The starting design is a nanobody that sits against a mostly helical face of its target, a TfoX N-terminal domain-containing protein from Cellulomonas cellasea.

Target: MTTVAQLRKAALDLPEVEEGTHFGMVSFSIRGRGFAAVTEDGAVQLHMDDQDAELGLAAHPTAERLVRMGRPIGIRVPLADVGGQALNGLVHAAWRSRAPKRLAERAD

Starting nanobody: QVQLQESGGGLVQPGGSLRLSCAASGDISRILYMGWYRQSPGKQRELVATIFGIGTTIHVYSVKGRFTISRENAKNAWYLQMNSLKPEDTGVYYCHARFYSGGNSWGQGTQVTVSS

Predicted complex (target, then binder):
């Protein structure tokens, strides 16, 4: 709840983010493209380009690479294992991976 | 555009220490993460250490416990303290910044040579 609330704040503070739900799971998207979702077991799944994903995996030992149809798409990390401030950086990287380039450049 | 300038490289004996500095030409508050890479002759550039804008640090396994990355926001700079240097640490060290926008900036590199 506090951790999910921090995720929600981090995501909704970013431009054009929409919150959704699916079977009670919180998700966030930018222009219809999902970049963050909470799983039932209390992890967050984050879309990231490979450069950012590698650093996220190195920074968080319990994080796992997400693969979809044989392709790496990002990371999965238990919310309990991510400090609130580290979460902000990861969420921003996830949003950027799905945001239009022009919009991502302005978010600086 | 943010430009990066390394300093502090040089020749040192095994077991010695060096401190690398990276000075940025602009505001580093918009950097998602910043760090150091190195390139040995005949090899690809590889990560050494990274610090996120929020303070979380990463060190690659071969330097963990010997190198420490830090930053100084007031000076728009970050540092790599290198202790207990080994010949395998020899290479050109590059500072690096990854922006929230997805852009990258690289320094020109500074040579570190560790030899007996």
């Amino acid at each position: 709840m506090t951790t999910v609330a921090q995720l929600r704040k981090a995501a909704l503070d970013l431009p054009e983010v929409e919150e959704g739900t699916h079977f009670g799971m919180v998700s966030f998207s930018i222009r219809g493209r999902g970049f963050a979702a909470v799983t039932e077991d209390g992890a967050v799944q984050l879309h990231m380009d490979d450069q950012d994903a590698e650093l996220g995996l190195a920074a968080h030992p319990t994080a796992e690479r997400l693969v979809r149809m044989g392709r790496p798409i990002g990371i999965r990390v238990p919310l309990a294992d991510v400090g609130g401030q580290a979460l902000n950086g990861l969420v921003h990287a996830a949003w950027r991976s799905r945001a239009p380039k022009r919009l991502a450049e302005r978010a600086d | 555009q943010v430009q990066l300038q390394e300093s502090g490289g040089g020749l040192v004996q095994p077991g010695g220490s060096l401190r690398l500095s990276c000075a940025a030409s602009g505001d580093i508050s918009r950097i998602l993460y910043m760090g150091w890479y190195r390139q040995s002759p005949g090899k690809q550039r590889e990560l050494v250490a990274t610090i996120f804008g929020i303070g979380t640090t990463i060190h690659v396994y071969s330097v963990k416990g010997r190198f420490t990355i830090s930053r100084e926001n007031a000076k728009n700079a970050w540092y790599l303290q290198m202790n207990s240097l080994k010949p395998e640490d020899t290479g050109v060290y590059y500072c690096h910044a990854r922006f929230y926008s997805g852009g990258n900036s690289w320094g020109q590199g500074t040579q570190v040579t560790v030899s007996s």

Residues are numbered sequentially along each chain, with no antibody scheme. All structures and binding effects here, however plausible, are computed rather than measured.

The binder's CDR3 sets Arg98 against the target's acidic Asp49 and Asp52, and Tyr100 against its His92. In CDR1, Tyr33 hydrogen-bonds to target Asp52 and joins CDR2's Thr50 and Phe52 around target Leu55. Each candidate is built from, and compared with, the best design so far: the incumbent.

## Candidate 1: R98Q

Binding-wise, the R98Q variant is predicted to be impaired. The binder's Arg98 forms salt bridges with target Asp49 and Asp52 and hydrogen-bonds to Gln51. With glutamine, no reliable pose emerges. Losing the charge pairing probably outweighs any relief from repulsion by the target's nearby Arg96.

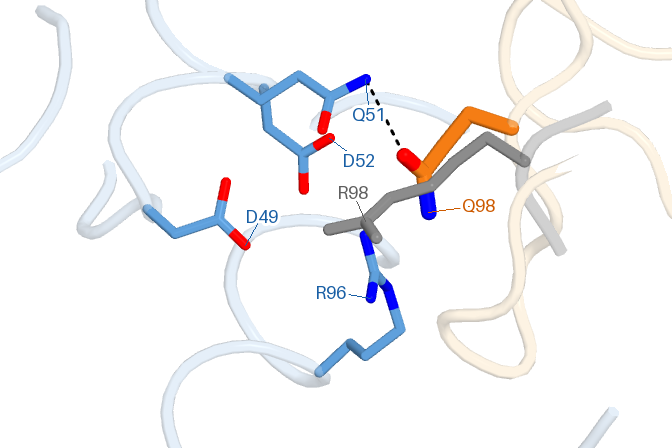
R98Q by target Asp49, Gln51, Asp52 and Arg96, with the old side chain gray, the new one orange and target residues blue. Dashes in these pictures mark polar contacts in a single prediction; a bond that most other predictions lack is treated as absent in the text.

## Candidate 2: Y100S

Should the binder carry Y100S, its predicted affinity will hold roughly steady. The tyrosine's contact with target His92 gives way to a hydrogen bond from the serine's backbone to target Arg96, perhaps an even trade. The starting design remains the incumbent.

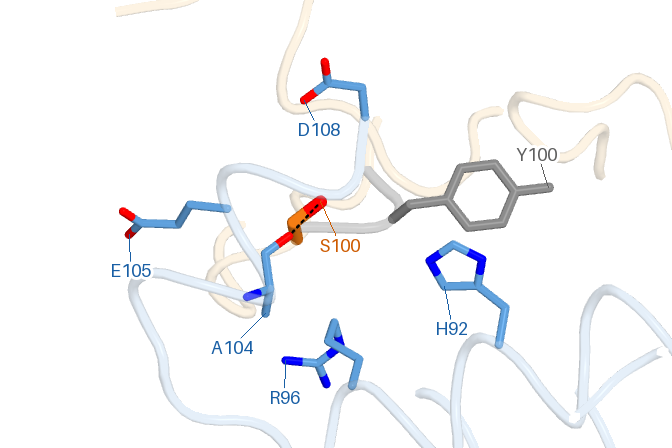
Y100S with target His92, Arg96, Glu105 and Asp108.

## Candidate 3: Y33L

The modelled grip of the Y33L variant neither tightens nor loosens appreciably. Leucine still touches target Leu55 but cannot hydrogen-bond to Asp52. The binder's Thr50 and Phe52 gain contacts around target Ala59, which may compensate, while its Arg30 and Ile58 lose some. The substitution is not kept.

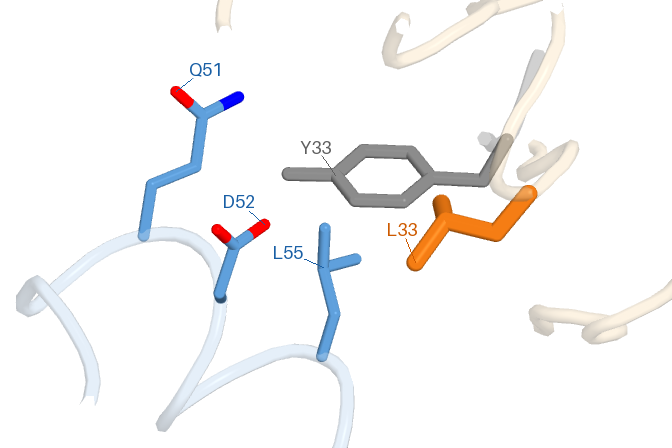
Y33L beside target Gln51, Asp52 and Leu55.

## Candidate 4: Y33S, R98T and Y100F

Predicted affinity after Y33S, R98T and Y100F together: reduced. The variant has no dependable placement. The side chains that bonded to target Asp52 are gone, a plausible cause, but no single substitution can be blamed.

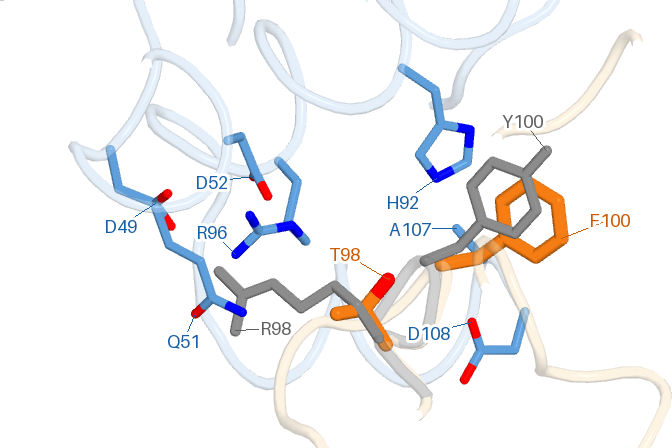
R98T and Y100F, laid onto the earlier pose, with target Asp49, Asp52, His92 and Arg96.

## Candidate 5: Y33D

Given Y33D, the model would expect diminished binding. The pose becomes uncertain. Aspartate offers little surface to target Leu55 and would bring a negative charge toward Asp52, so repulsion may replace the tyrosine's hydrogen bond.

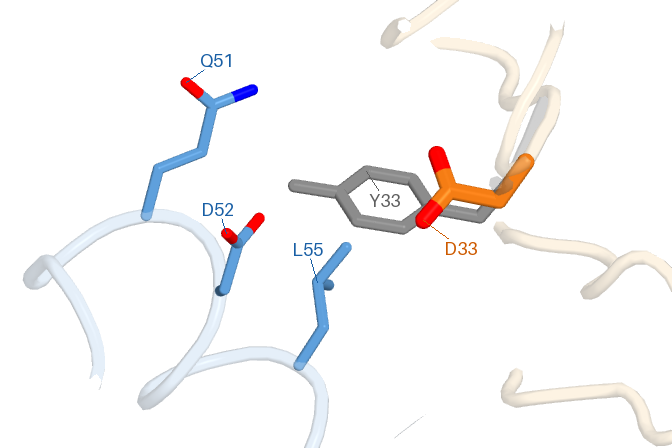
Y33D, laid onto the earlier pose, near target Gln51, Asp52 and Leu55.

## Candidate 6: N104H

The N104H change is predicted to hurt binding. Asn104, in the binder's CDR3, hydrogen-bonds to target Gln51, and the histidine variant finds no convincing pose. The bulkier ring may not reproduce the amide's bonding geometry.

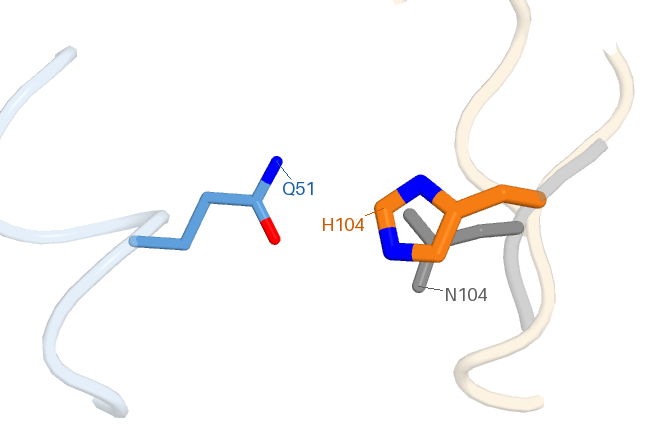
N104H next to target Gln51.

## Candidate 7: G53S

Binding-wise, the G53S variant is predicted to be greatly improved, and it becomes the incumbent. Neither glycine nor serine makes steady contact with the target from this CDR2 position. Elsewhere, the binder's Leu32 and Tyr100 now meet target Arg96 and its Ile54 meets His92, while Arg30 and Ile58 lose contacts. Serine allows fewer backbone shapes than glycine, so it may work indirectly by steadying the loop.

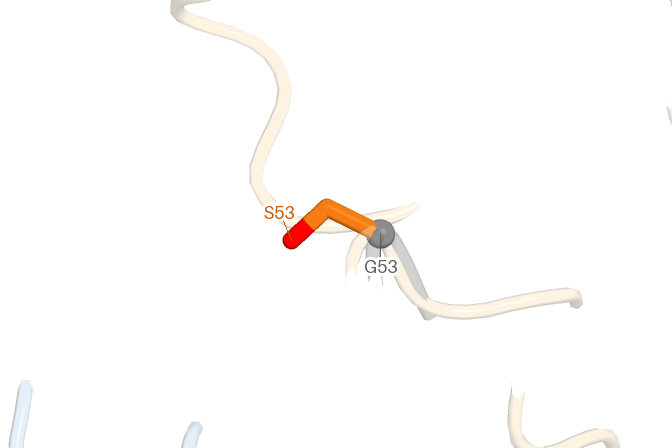
G53S, with the old binder laid onto the new pose and no target residue close enough to draw.

## Candidate 8: Y33R

Should the binder carry Y33R, its affinity is expected to fall. Arginine forms a salt bridge with target Asp52 and still touches Leu55. The binder's Tyr100 gains hydrogen bonds, though its Leu32 parts from target Arg96. These contacts do not readily explain the decline, and they show that a new salt bridge need not help.

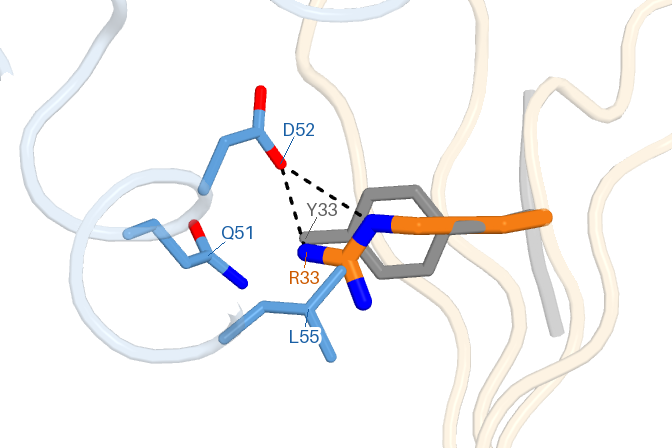
Y33R facing target Gln51, Asp52 and Leu55.

## Candidate 9: Y100F

The modelled grip of the Y100F variant loosens sharply. In the incumbent, Tyr100 hydrogen-bonds to target Arg96 and rests against Arg96, Ala104 and Ala107. Phenylalanine, lacking the hydroxyl, lies against His92 and Ala107 and bonds to Arg96 only through its backbone. The hydroxyl seems important here, although serine's earlier tolerance suggests that the tyrosine's value depends on the surrounding design.

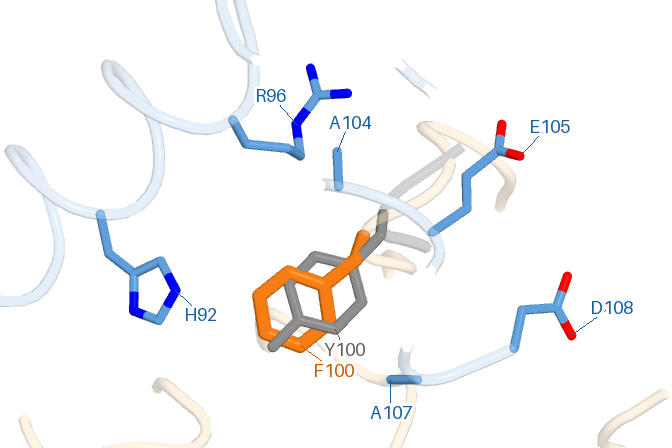
Y100F among target His92, Arg96, Ala104 and Ala107.

## Candidate 10: F52T

Predicted affinity after F52T: greatly reduced. The binder's Phe52 spans target Leu55 and Gly89, and with threonine the complex cannot be placed reliably. Glycine leaves room for a broad ring to approach the helix, a space the short threonine probably cannot fill.

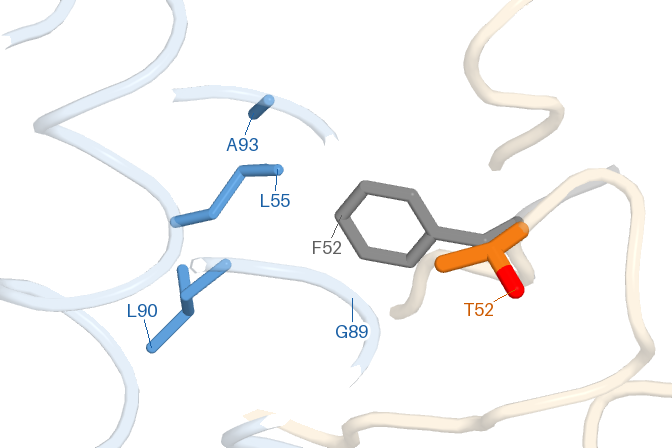
F52T, laid onto the earlier pose, with target Leu55, Gly89, Leu90 and Ala93.

## Candidate 11: Y33V

Given Y33V, the model would expect much diminished binding. No trustworthy pose remains. The incumbent's tyrosine lies against target Asp52 and Leu55 and hydrogen-bonds to the former. Valine cannot make that bond and is probably too short to compensate through packing.

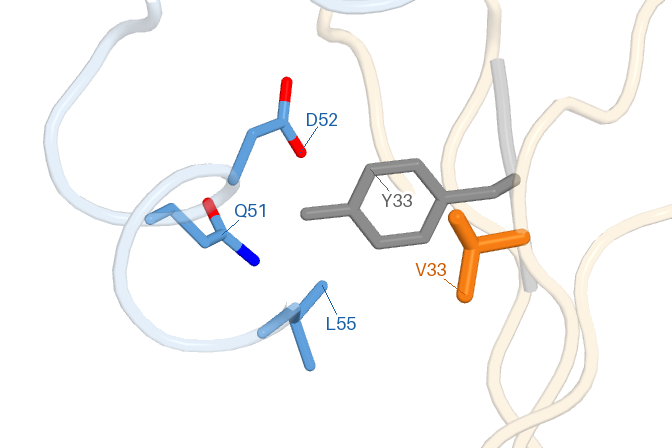
Y33V near target Gln51, Asp52 and Leu55.

## Candidate 12: R98V

The R98V change is predicted to hurt binding badly. Valine has neither the charge nor the reach to replace arginine's bonds to target Asp49, Gln51 and Asp52, and the placement is again uncertain. As with glutamine, the likely problem is an acidic patch left without its positive partner.

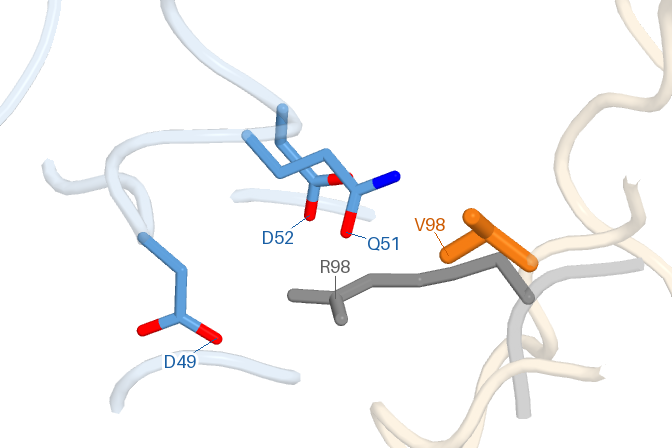
R98V opposite target Asp49, Gln51 and Asp52.

## Candidate 13: S101E

Binding-wise, the S101E variant is predicted to be impaired. The binder's Ser101 now only grazes target Lys101 and Glu105, and glutamate makes no lasting contact. Repulsion from Glu105 is possible, but these faint contacts do not establish a cause.

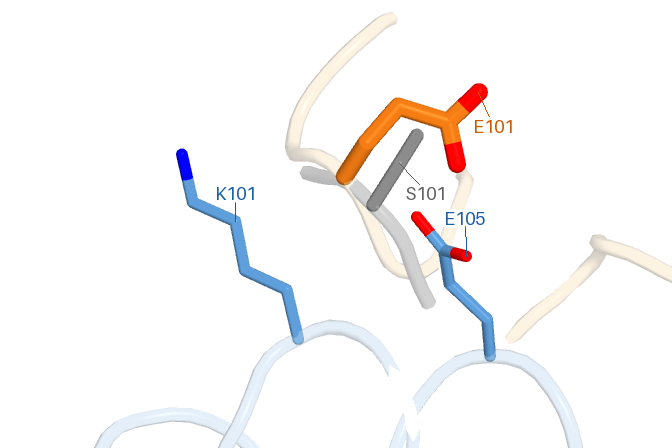
S101E near target Lys101 and Glu105.

## Candidate 14: I54L

Should the binder carry I54L, its affinity is expected to fall steeply. Ile54, in CDR2, nestles against target Asn88 and His92, whereas the leucine variant has no well-defined pose. The two residues share size and hydrophobicity, so their different branching may affect the fit or the loop's shape.

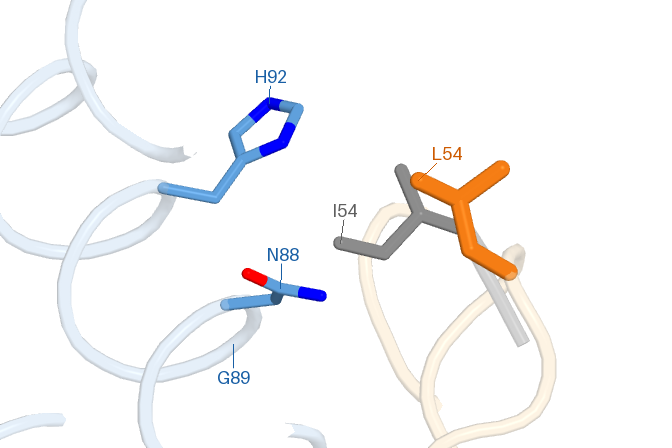
I54L beside target Asn88, Gly89 and His92.

## Candidate 15: S29A, R30Y and L32H

The modelled grip of the variant with S29A, R30Y and L32H loosens. In CDR1, His32 keeps the leucine's contacts with target His92, Ala93 and Arg96 and adds hydrogen bonds. However, Tyr30 only brushes target Glu105, where arginine made a salt bridge, and Ala29 gives up a faint touch on Ala107. The binder's Tyr33 and Tyr100 also lose some packing. The losses may outweigh the new bonds, but the substitutions cannot be judged separately.

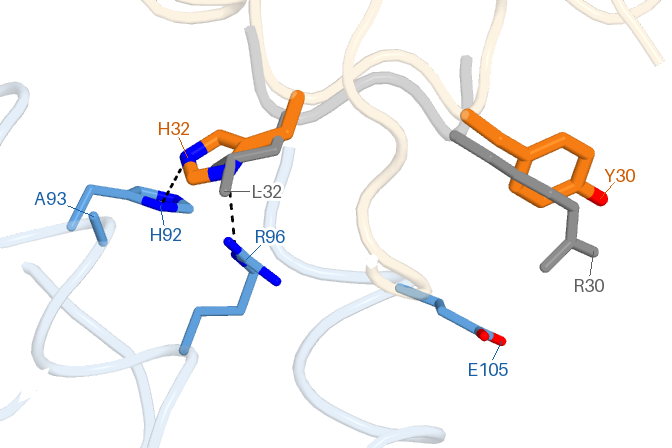
R30Y and L32H with target His92, Ala93, Arg96 and Glu105.

## Candidate 16: L32F, M34A and I54F

Predicted affinity after L32F, M34A and I54F: improved, making this the incumbent. The pose shifts. Phe32 meets target Asp52, Gly89 and Ala93, where leucine met His92, Ala93 and Arg96. Phe54 leaves the isoleucine's site at target Asn88 and His92 for His60, Gln85 and Ala86. Binder position 34 has no steady target contact before or after.

The binder's Arg30 regains target Asp108, while its Leu47 and Thr50 lose Leu55. Larger rings may cover this surface better, but the credit belongs to the set.

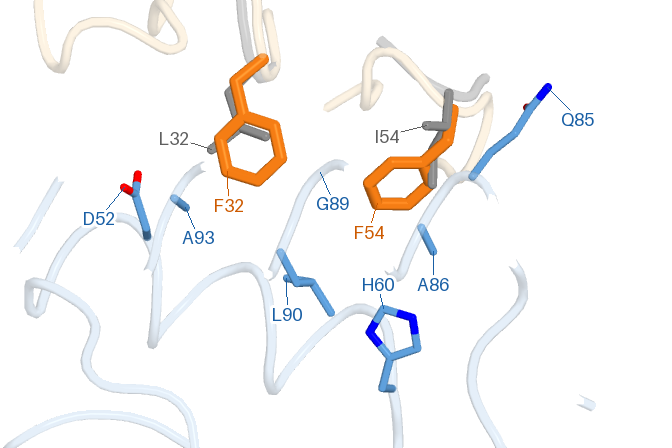
L32F and I54F, with the old binder laid onto the new pose, among target Asp52, His60, Gln85, Gly89 and Ala93.

## Candidate 17: Y33L

Given Y33L in this incumbent, the model would expect severely diminished binding. Tyr33 now hydrogen-bonds to target Gln51 as well as Asp52, and leucine leaves the pose unresolved. The same substitution was neutral in the starting design, so the shifted interface apparently leans harder on the tyrosine.

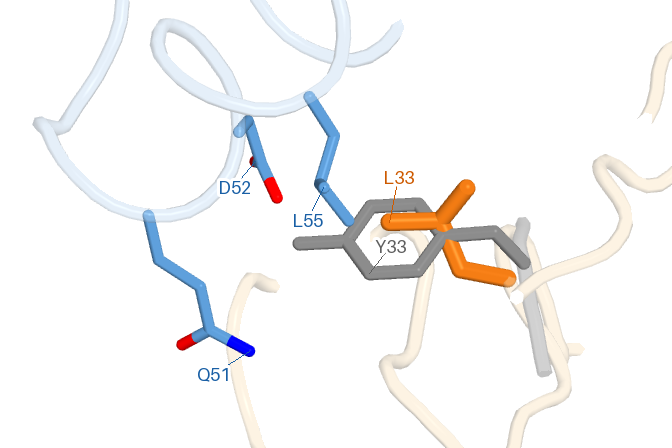
Y33L, laid onto the earlier pose, by target Gln51, Asp52 and Leu55.

## Candidate 18: Y33F

The Y33F change is predicted to hurt binding. Phenylalanine keeps contact with target Leu55, which the binder's Thr50 also regains, but loses Gln51 and Asp52. The decline is milder than with leucine, suggesting that both ring and hydroxyl contribute here.

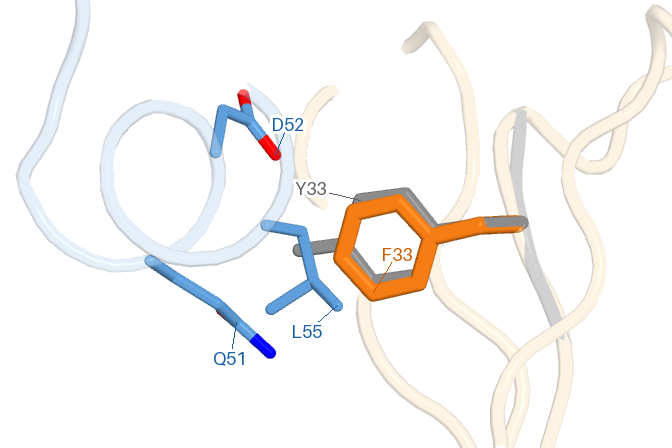
Y33F alongside target Gln51, Asp52 and Leu55.

## Candidate 19: T56A

Binding-wise, the T56A variant is predicted to be improved, and it takes over as incumbent. The pose shifts again: in CDR2, threonine touched target Ala59, whereas alanine touches Gln85. The binder's Phe32 trades target Gly89 for His92 and Arg96, its Leu47 returns to Leu55, and its Arg30 releases Asp108. The smaller side chain may let the binder settle more snugly.

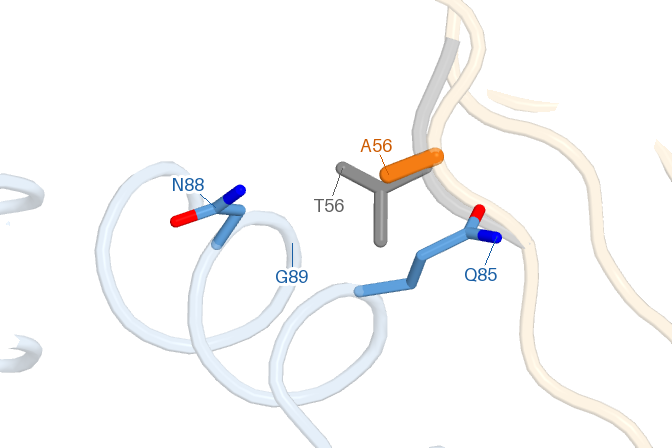
T56A, with the old binder laid onto the new pose, near target Gln85, Asn88 and Gly89.

## What the target wants

The best design overall carries L32F, M34A, G53S, I54F and T56A. Its interface is modelled with confidence, and its predicted binding is far better than the starting design's.

Final nanobody: QVQLQESGGGLVQPGGSLRLSCAASGDISRIFYAGWYRQSPGKQRELVATIFSFGATIHVYSVKGRFTISRENAKNAWYLQMNSLKPEDTGVYYCHARFYSGGNSWGQGTQVTVSS

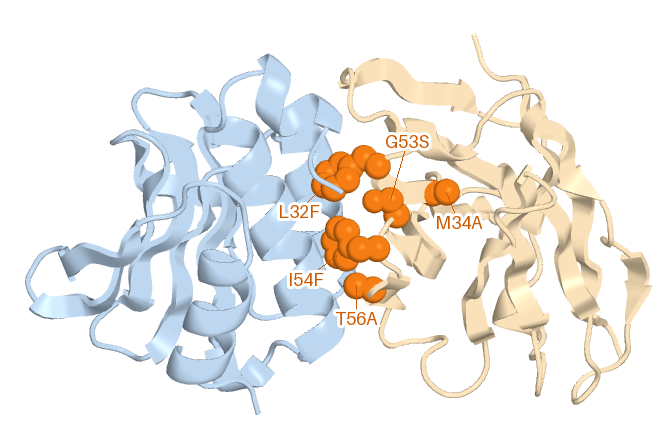
The final complex, with the target pale blue, the binder pale orange and side chains that differ from the start as orange spheres.

At the target's Asp49, Gln51 and Asp52, the predictions favor a long positive side chain supported by hydrogen bonders: the binder's Arg98, Tyr33 and Asn104. No replacement at position 33 beats tyrosine.

Around target Leu55 and the helix from Gln85 to Arg96, they favor broad hydrophobic coverage. The binder's Phe52 and Tyr33 meet Leu55, helped by Leu47 and Thr50. Its Phe32 covers target His92, Ala93 and Arg96, while Phe54 covers Asn88, Gly89 and His92, though these rings were only tested together with M34A. The binder's Tyr100 lies along target Arg96, Glu105 and Asp108. Within CDR2, Ser53 and the small Ala56 are preferred, probably for how they seat the loop.

The predictions argue against neutralizing binder position 98, putting an acid at 33 or 101, and shrinking Phe52. They also warn against assuming that similar residues are interchangeable: Y33F, Y100F and I54L each weaken the modelled binding.